# Side chain by side chain: a minibinder for a DUF2314 protein

The starting design is a 79-residue minibinder with three helices, and its target is a DUF2314 domain-containing protein from Hyphomonas.

Target sequence: MRAAVLFAALALLAACGGERVAEDGPPPLYKYTALKEAVTDARQTLPVFWKAYESGNPAYSDFALNVTTGSDRYTEEHVWLTDIRHVDGEHYAGVIPEDHEIRDGLAPGDMIAFLPEQVADWRFREDGKFRGAYTTRAMMNLAPDANIDNIRAMFHDSPVP

Starting design: ERREDERENYRYADILLRSLIFLMSNGPLSDRLLNFLWRALQYIVAELAKDKDGGRDLRRFRRYLRRFRRLIRAWRRRR

Structure prediction before any mutation:
Amino acid sequence: MRAAVLFAALALLAACGGERVAEDGPPPLYKYTALKEAVTDARQTLPVFWKAYESGNPAYSDFALNVTTGSDRYTEEHVWLTDIRHVDGEHYAGVIPEDHEIRDGLAPGDMIAFLPEQVADWRFREDGKFRGAYTTRAMMNLAPDANIDNIRAMFHDSPVP
Amino acid sequence: ERREDERENYRYADILLRSLIFLMSNGPLSDRLLNFLWRALQYIVAELAKDKDGGRDLRRFRRYLRRFRRLIRAWRRRR
Repeated sequence: MRAAVLFAALALLAACGGERVAEDGPPPLYKYTALKEAVTDARQTLPVFWKAYESGNPAYSDFALNVTTGSDRYTEEHVWLTDIRHVDGEHYAGVIPEDHEIRDGLAPGDMIAFLPEQVADWRFREDGKFRGAYTTRAMMNLAPDANIDNIRAMFHDSPVP
Repeated sequence: ERREDERENYRYADILLRSLIFLMSNGPLSDRLLNFLWRALQYIVAELAKDKDGGRDLRRFRRYLRRFRRLIRAWRRRR
């Protein structure tokens, strides 16, 4: 009797109260920490990107880095750059792609100089599928109702070779 | 305290918009995924709106929300 009564009460509360708000609402707050964690993982594995980039291996293509831009928290943007180039020492540059919507006076085709510590994510294709892309993988894992099988097929199971 | 921690959780959320732009350029999308990303950004804007000290962050993310809507509309017209 006690266990059955407790289960009925818990089931009723879940159906009527907090579950209704959580079930029909947007993703819970705790799920957005996954983006911060993805950035941490991307930064820790960044040497994999540089090794592939410097290798000249024809299996690797479509190199891109996500770079933190802006002078303060309110102007901060995390933008994908392509055509990555080593300038000198620790300085790199990348190009804003044509499909980028720009804030803070940046336009498609512009070159952005950066230091490695500004990198928030990385990606490249190995044999046609993506490696890295930690923030994109986190987004796919946050999407419980999305049919993403075709999108997942674009990515290797592991973010690193 | 709690609001500062919550703002730090959202620091990288503009990457959701970047993920959408990337996927639009490189792969198939579904209405379900677009709706999920839309709801996620709406949630972030709503949470920032509760924060008395969130002014410029709120304006920044409201611009992202409008940008996201334009991208979805453009993508749906090309289908």

The binder's first helix runs across the target from Leu29, past His78, to Phe130. The second lies against the target's Pro27, Tyr32 and Leu142, while the arginine-rich third meets its Tyr74, Glu77 and Glu101. Every structure here is computed rather than measured, and every verdict on binding is a prediction from a modeled interface.

## Trial 1: leucine in place of Pro28

In the model, the variant with leucine in place of Pro28 seems to bind more strongly than the starting design. This binder position lies in the loop after the first helix, where proline only grazes the target's Asn150 and Ile151. Leucine settles against target Ile151 and Met154, probably helping by covering that nonpolar patch. It is carried forward.

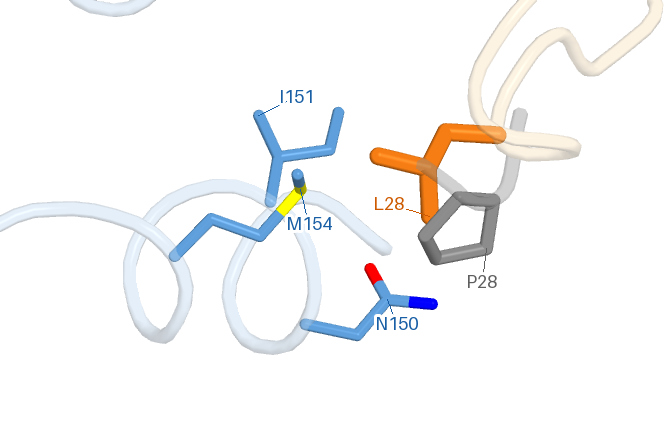
Leucine in place of Pro28 near target Asn150, Ile151 and Met154, with the old side chain gray, the new one orange and target residues blue. Dashes in these pictures mark polar contacts in a single prediction; the text goes by what most predictions agree on, which may be fewer bonds.

## Trial 2: lysine in place of Ser25

Computationally, the binder with lysine in place of Ser25 binds comparably to the best design so far. In that design, this first-helix serine has no stable partner. Lysine forms a salt bridge with target Asp99, but the attraction may only repay the cost of restraining a flexible side chain. Serine stays.

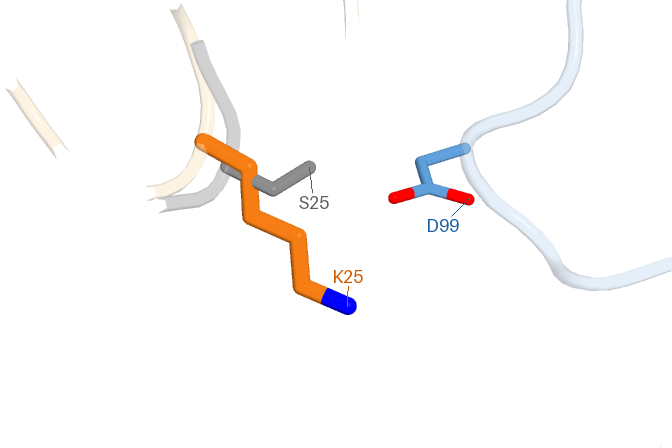
Lysine in place of Ser25, with target Asp99.

## Trial 3: phenylalanine in place of Asp57

Phenylalanine in place of Asp57 is predicted to hinder binding severely. On the third helix, aspartate pairs with target Arg73 and rests against target Tyr74. The ring keeps the tyrosine contact, but the salt bridge disappears and the binder shifts, suggesting that the negative charge helps position it.

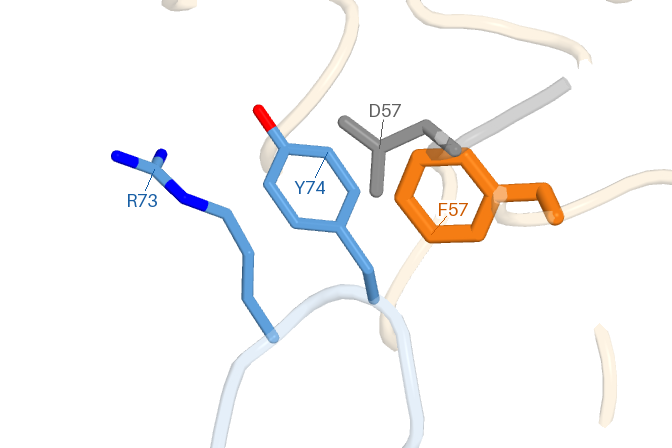
Phenylalanine in place of Asp57, with target Arg73 and Tyr74.

## Trial 4: arginine in place of Tyr10

With arginine in place of Tyr10, the predicted result is a large loss relative to the best design so far. This first-helix tyrosine leans on target Leu29, whereas arginine merely brushes target Arg73. The binder moves, and its Arg11 loses a salt bridge to target Glu76. A charge appears to suit this nonpolar spot poorly.

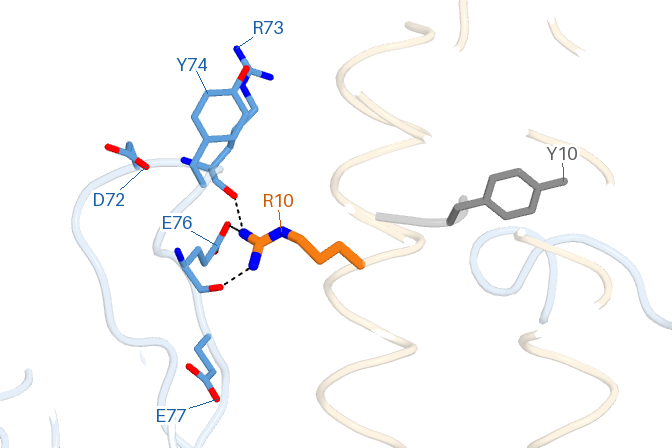
Arginine in place of Tyr10 near target Arg73, Tyr74 and Glu76, with the old binder laid onto the new pose.

## Trial 5: aspartate in place of Asn9, glutamine in place of Leu33

With aspartate in place of Asn9 and glutamine in place of Leu33, the modeled binder seems to hold far less strongly than the best design so far. Position 9, on the first helix, still touches target Thr33 but loses its hydrogen bond. Position 33, on the second, trades light contact with target Ala143, Ile148 and Ile151 for a hydrogen bond to the target's Asn147 backbone. The binder shifts, and either substitution could be responsible.

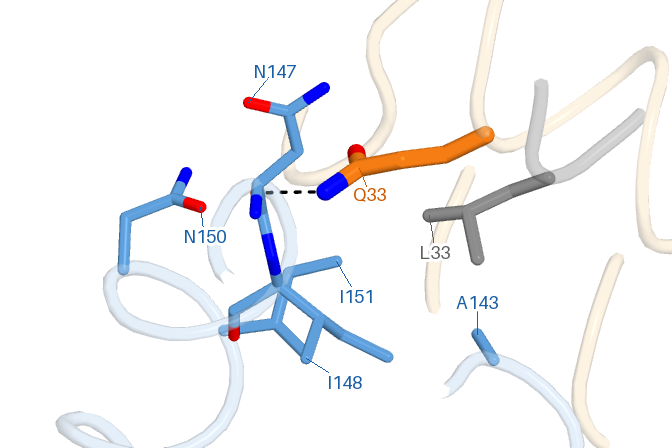
Glutamine in place of Leu33, with target Ala143, Asn147, Ile148 and Ile151.

## Trial 6: valine in place of Tyr10

In the calculation, valine in place of Tyr10 compares favorably with the best design so far. Valine nestles against target Tyr32 instead of Leu29, while binder Glu4 and Glu8 gain salt bridges to target Arg73. Given the arginine result, a compact nonpolar side chain seems to seat this helix best. Valine is kept.

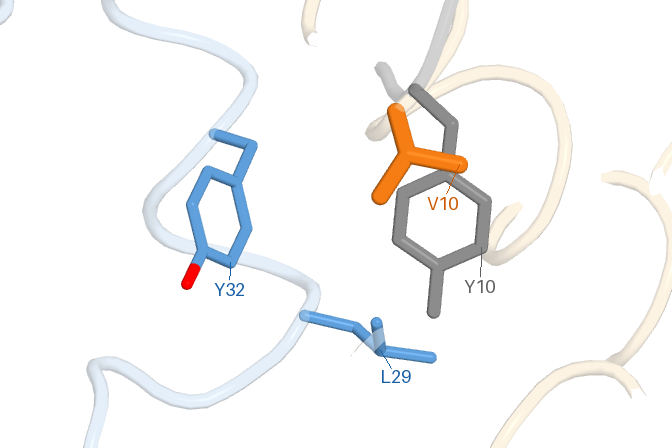
Valine in place of Tyr10, with target Leu29 and Tyr32.

## Trial 7: asparagine in place of Ser19, glutamate in place of Asn26

Together, asparagine in place of Ser19 and glutamate in place of Asn26 are predicted to help binding. Both sit on the first helix. Serine rests on target Met139; asparagine keeps that contact and adds hydrogen bonds to target Trp80, Thr135 and Thr136, as an amide can both donate and accept them. Glutamate turns a hydrogen bond with target Arg125 into a salt bridge and touches target Phe130. The credit cannot be divided, and both are carried forward.

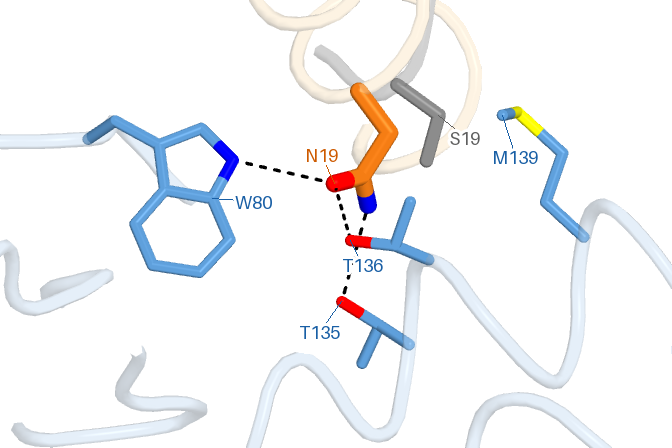
Asparagine in place of Ser19, with target Trp80, Thr135, Thr136 and Met139.

## Trial 8: tyrosine in place of Leu37

For tyrosine in place of Leu37, the prediction is parity with the best design so far. Both side chains reach from the second helix to target Met139, and tyrosine adds a hydrogen bond to its backbone. That bond may simply replace one to water. Leucine stays.

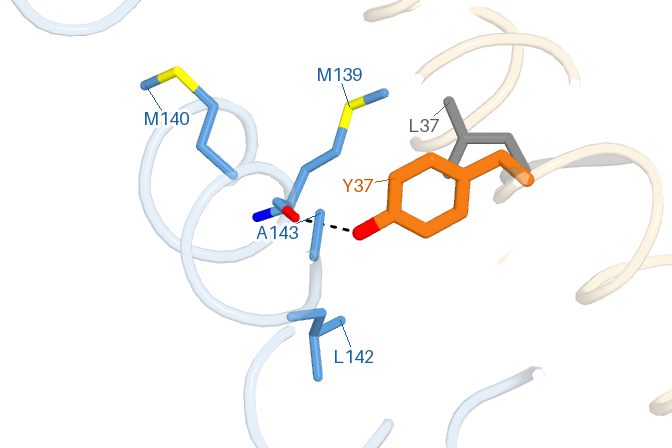
Tyrosine in place of Leu37, with target Met139, Met140, Leu142 and Ala143.

## Trial 9: glutamate in place of Arg32

The variant with glutamate in place of Arg32 seems, in the model, to bind less strongly than the best design so far. This second-helix arginine lies against target Asn147. Glutamate keeps the contact and adds a hydrogen bond, but brings a negative charge close to target Asp145. Repulsion plausibly outweighs the new bond.

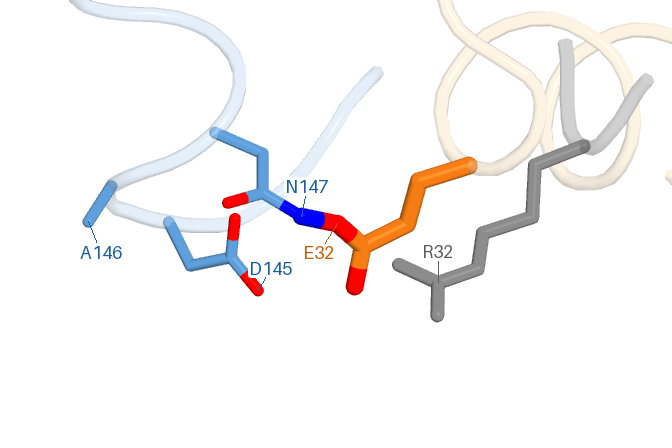
Glutamate in place of Arg32, with target Asp145, Ala146 and Asn147.

## Trial 10: asparagine in place of Asp14, phenylalanine in place of Met24

Computationally, asparagine in place of Asp14 with phenylalanine in place of Met24 compares very unfavorably with the best design so far. Aspartate hydrogen-bonds to both the side chain and backbone of target His78; asparagine retains only the backbone bond. Neither residue at position 24, also on the first helix, makes lasting target contact. The binder shifts, and although the lost bond is a suspect, an indirect effect of phenylalanine remains possible.

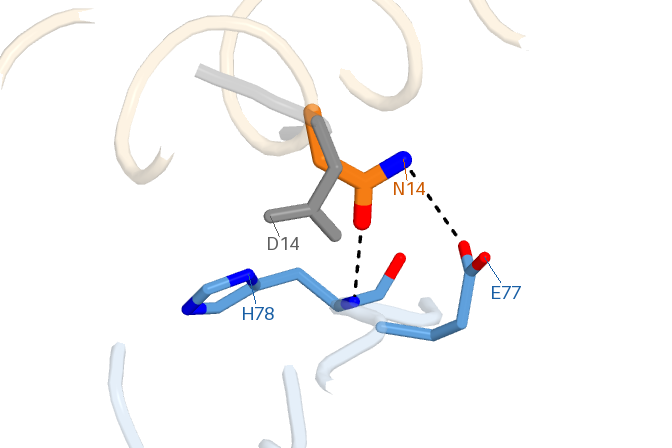
Asparagine in place of Asp14, with target Glu77 and His78.

## Trial 11: tyrosine in place of Arg60

Tyrosine in place of Arg60 is expected to hinder binding greatly. From the third helix, arginine hydrogen-bonds to the target backbone at Arg73 and Glu76 while lying against target Tyr74. Tyrosine preserves only the packing, and the binder moves. Those backbone bonds probably act as an anchor.

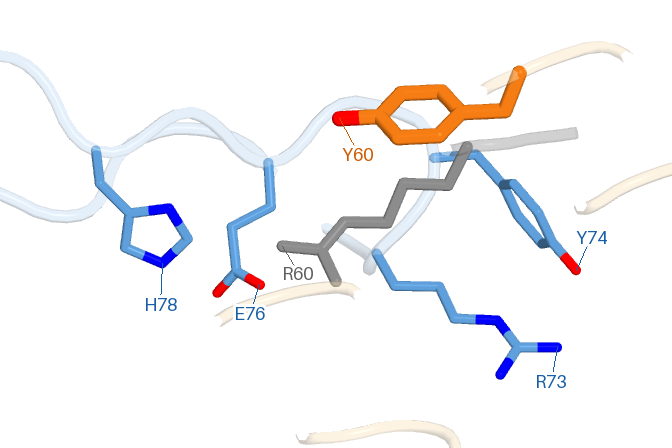
Tyrosine in place of Arg60, with target Arg73, Tyr74, Glu76 and His78.

## Trial 12: glutamate in place of Arg11, phenylalanine in place of Tyr43

With glutamate in place of Arg11 and phenylalanine in place of Tyr43, the computed result is a heavy loss against the best design so far. The charge reversal on the first helix breaks the salt bridge to target Glu76, leaving glutamate against target His78. On the second helix, phenylalanine keeps target Pro26 but exchanges Pro28 and Leu29 for Tyr32. The reversal is chemically the harsher change, though its effect is not isolated.

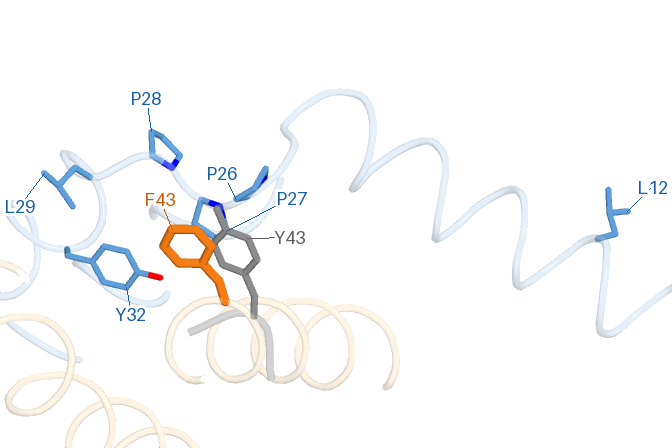
Phenylalanine in place of Tyr43, with target Pro26, Pro28, Leu29 and Tyr32.

## Trial 13: leucine in place of Glu47

With leucine in place of Glu47, modeled binding appears weaker than for the best design so far. Both second-helix side chains touch target Leu29, so the local contacts do not explain the drop. Elsewhere, binder Val10 loses contact with target Tyr32.

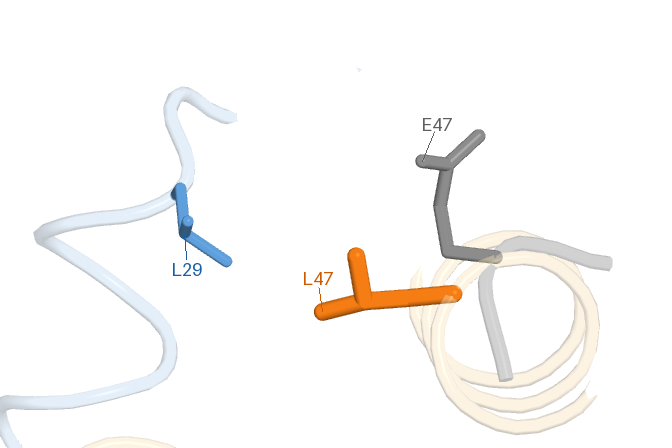
Leucine in place of Glu47, with target Leu29.

## Trial 14: glutamate in place of Arg11, serine in place of Leu33

In the calculation, glutamate in place of Arg11 with serine in place of Leu33 falls far behind the best design so far. Glutamate hydrogen-bonds to target His78, but the bridge to target Glu76 is gone. Serine gives up leucine's contact with target Ile148 for a bond to the target's Asn147 backbone, and the binder shifts. Both polar replacements for Leu33 thus accompany large losses, though neither is tested alone.

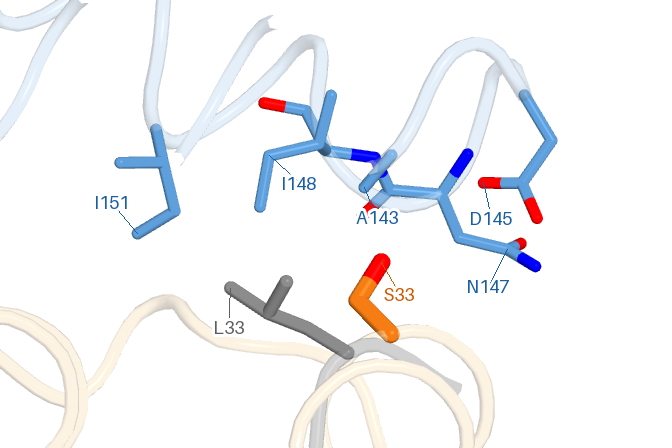
Serine in place of Leu33, with target Ala143, Asn147, Ile148 and Ile151.

## Trial 15: valine in place of Tyr43, tyrosine in place of Arg67

Valine in place of Tyr43 and tyrosine in place of Arg67 are together predicted to hinder binding sharply. Valine hardly reaches target Pro26 and Pro28, which the old ring covers. On the third helix, the new tyrosine lies against target Glu101 and Ile102 but cannot replace arginine's salt bridge to target Glu77. Lost packing and lost charge pairing may both contribute.

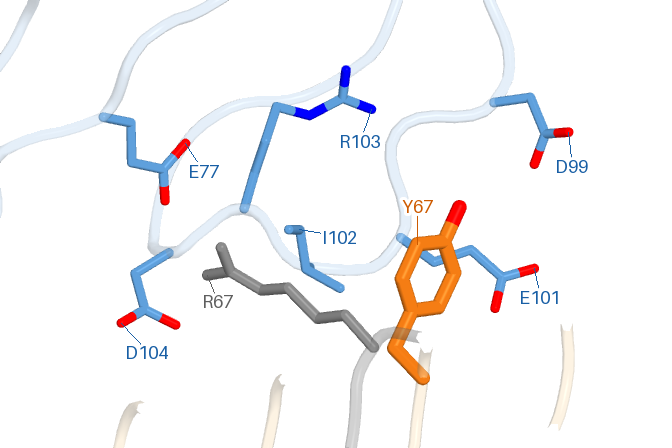
Tyrosine in place of Arg67, with target Glu77, Glu101, Ile102 and Arg103.

## Trial 16: alanine in place of Phe22

For alanine in place of Phe22, the prediction is a large loss relative to the best design so far. This first-helix ring fits among target Arg123, Phe130, Thr136 and Phe155. Alanine only skims target Trp80 and Arg123, presumably leaving the pocket largely empty.

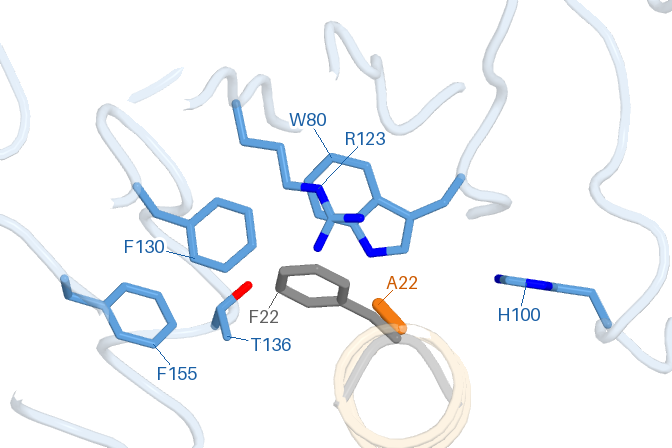
Alanine in place of Phe22, with target Trp80, Arg123, Phe130, Thr136 and Phe155.

## Trial 17: phenylalanine in place of Leu28

The model suggests that the variant with phenylalanine in place of Leu28 binds far less strongly than the best design so far. The ring still touches target Ile151 and Met154, but binder Arg32 and Leu33 lose target Asn147 and Ile148. Perhaps proline offers too little reach here, while phenylalanine is bulky enough to displace its neighbors.

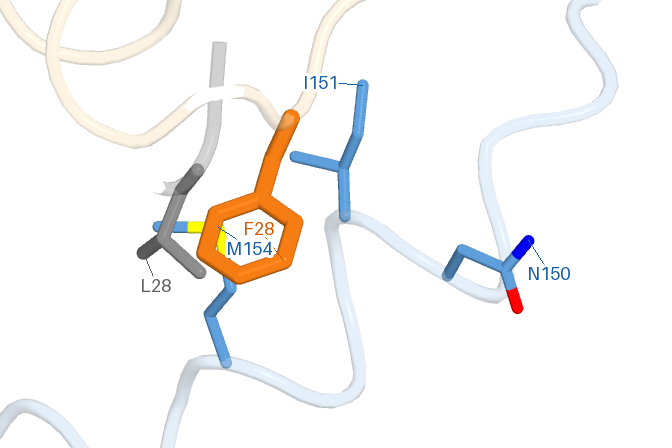
Phenylalanine in place of Leu28, with target Asn150, Ile151 and Met154.

## Trial 18: aspartate in place of Glu8, asparagine in place of Asp14

Computationally, aspartate in place of Glu8 with asparagine in place of Asp14 compares very poorly with the best design so far. On the first helix, glutamate bridges to target Lys36 and Arg73. Aspartate has the same charge but is apparently too short to pair with either. Asparagine again loses the bond to the target's His78 side chain, so the blame cannot be assigned.

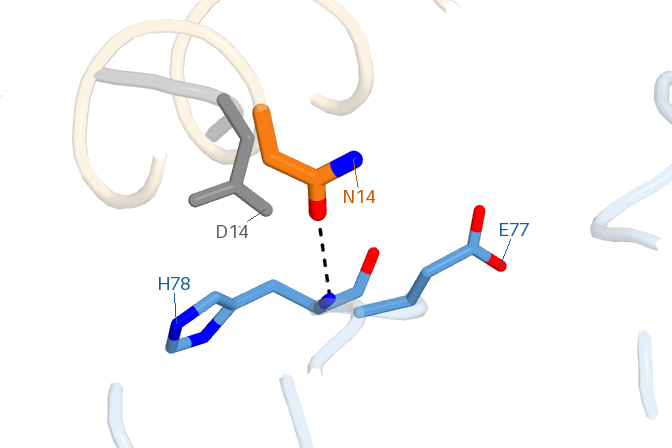
Asparagine in place of Asp14, with target Glu77 and His78.

## Trial 19: tyrosine in place of Asn19, leucine in place of Phe36

Tyrosine in place of Asn19 with leucine in place of Phe36 is predicted to hinder binding badly. Tyrosine lies against target Thr136, Met139 and Met140 without asparagine's hydrogen bonds. On the second helix, leucine keeps target Ala143 and picks up Leu29, but loses Pro27, Leu142 and Pro144. The binder shifts, and either change could account for the loss.

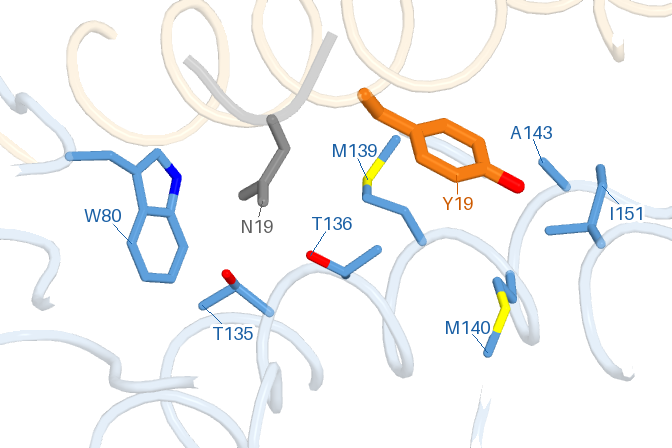
Tyrosine in place of Asn19, with target Trp80, Thr135, Thr136, Met139 and Met140.

## What this target wants from a binder

The best design overall comes from trial 7 and carries Val10, Asn19, Glu26 and Leu28. It is predicted to bind far better than the start, with a confidently modeled interface.

Final design: ERREDERENVRYADILLRNLIFLMSEGLLSDRLLNFLWRALQYIVAELAKDKDGGRDLRRFRRYLRRFRRLIRAWRRRR

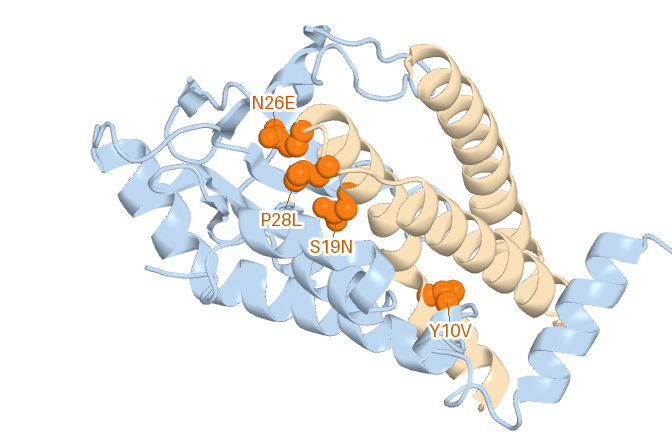
The final complex, with the target pale blue, the binder pale orange and side chains that differ from the start as orange spheres.

The predictions favor nonpolar side chains sized to their sites: compact valine at binder position 10 against target Tyr32, a ring at 22 between target Phe130 and Phe155, and leucine at 28 on target Ile151 and Met154. They also favor polar anchors, with binder Asp57 pairing with target Arg73 and binder Arg60 gripping the nearby target backbone.

Paired substitutions give less certain support to binder Asn19 beside the target's Trp80 and threonines, and to Asp14 at target His78. The same holds for the salt bridges from binder Glu8, Arg11, Glu26 and Arg67, and the packing of binder Leu33, Phe36 and Tyr43.

The predictions argue against arginine at binder position 10, extra bulk at 28, a negative charge at 32, leucine at 47, and swapping the anchors for aromatic rings. An added salt bridge or hydrogen bond, as at 25 or 37, need not bring any predicted gain.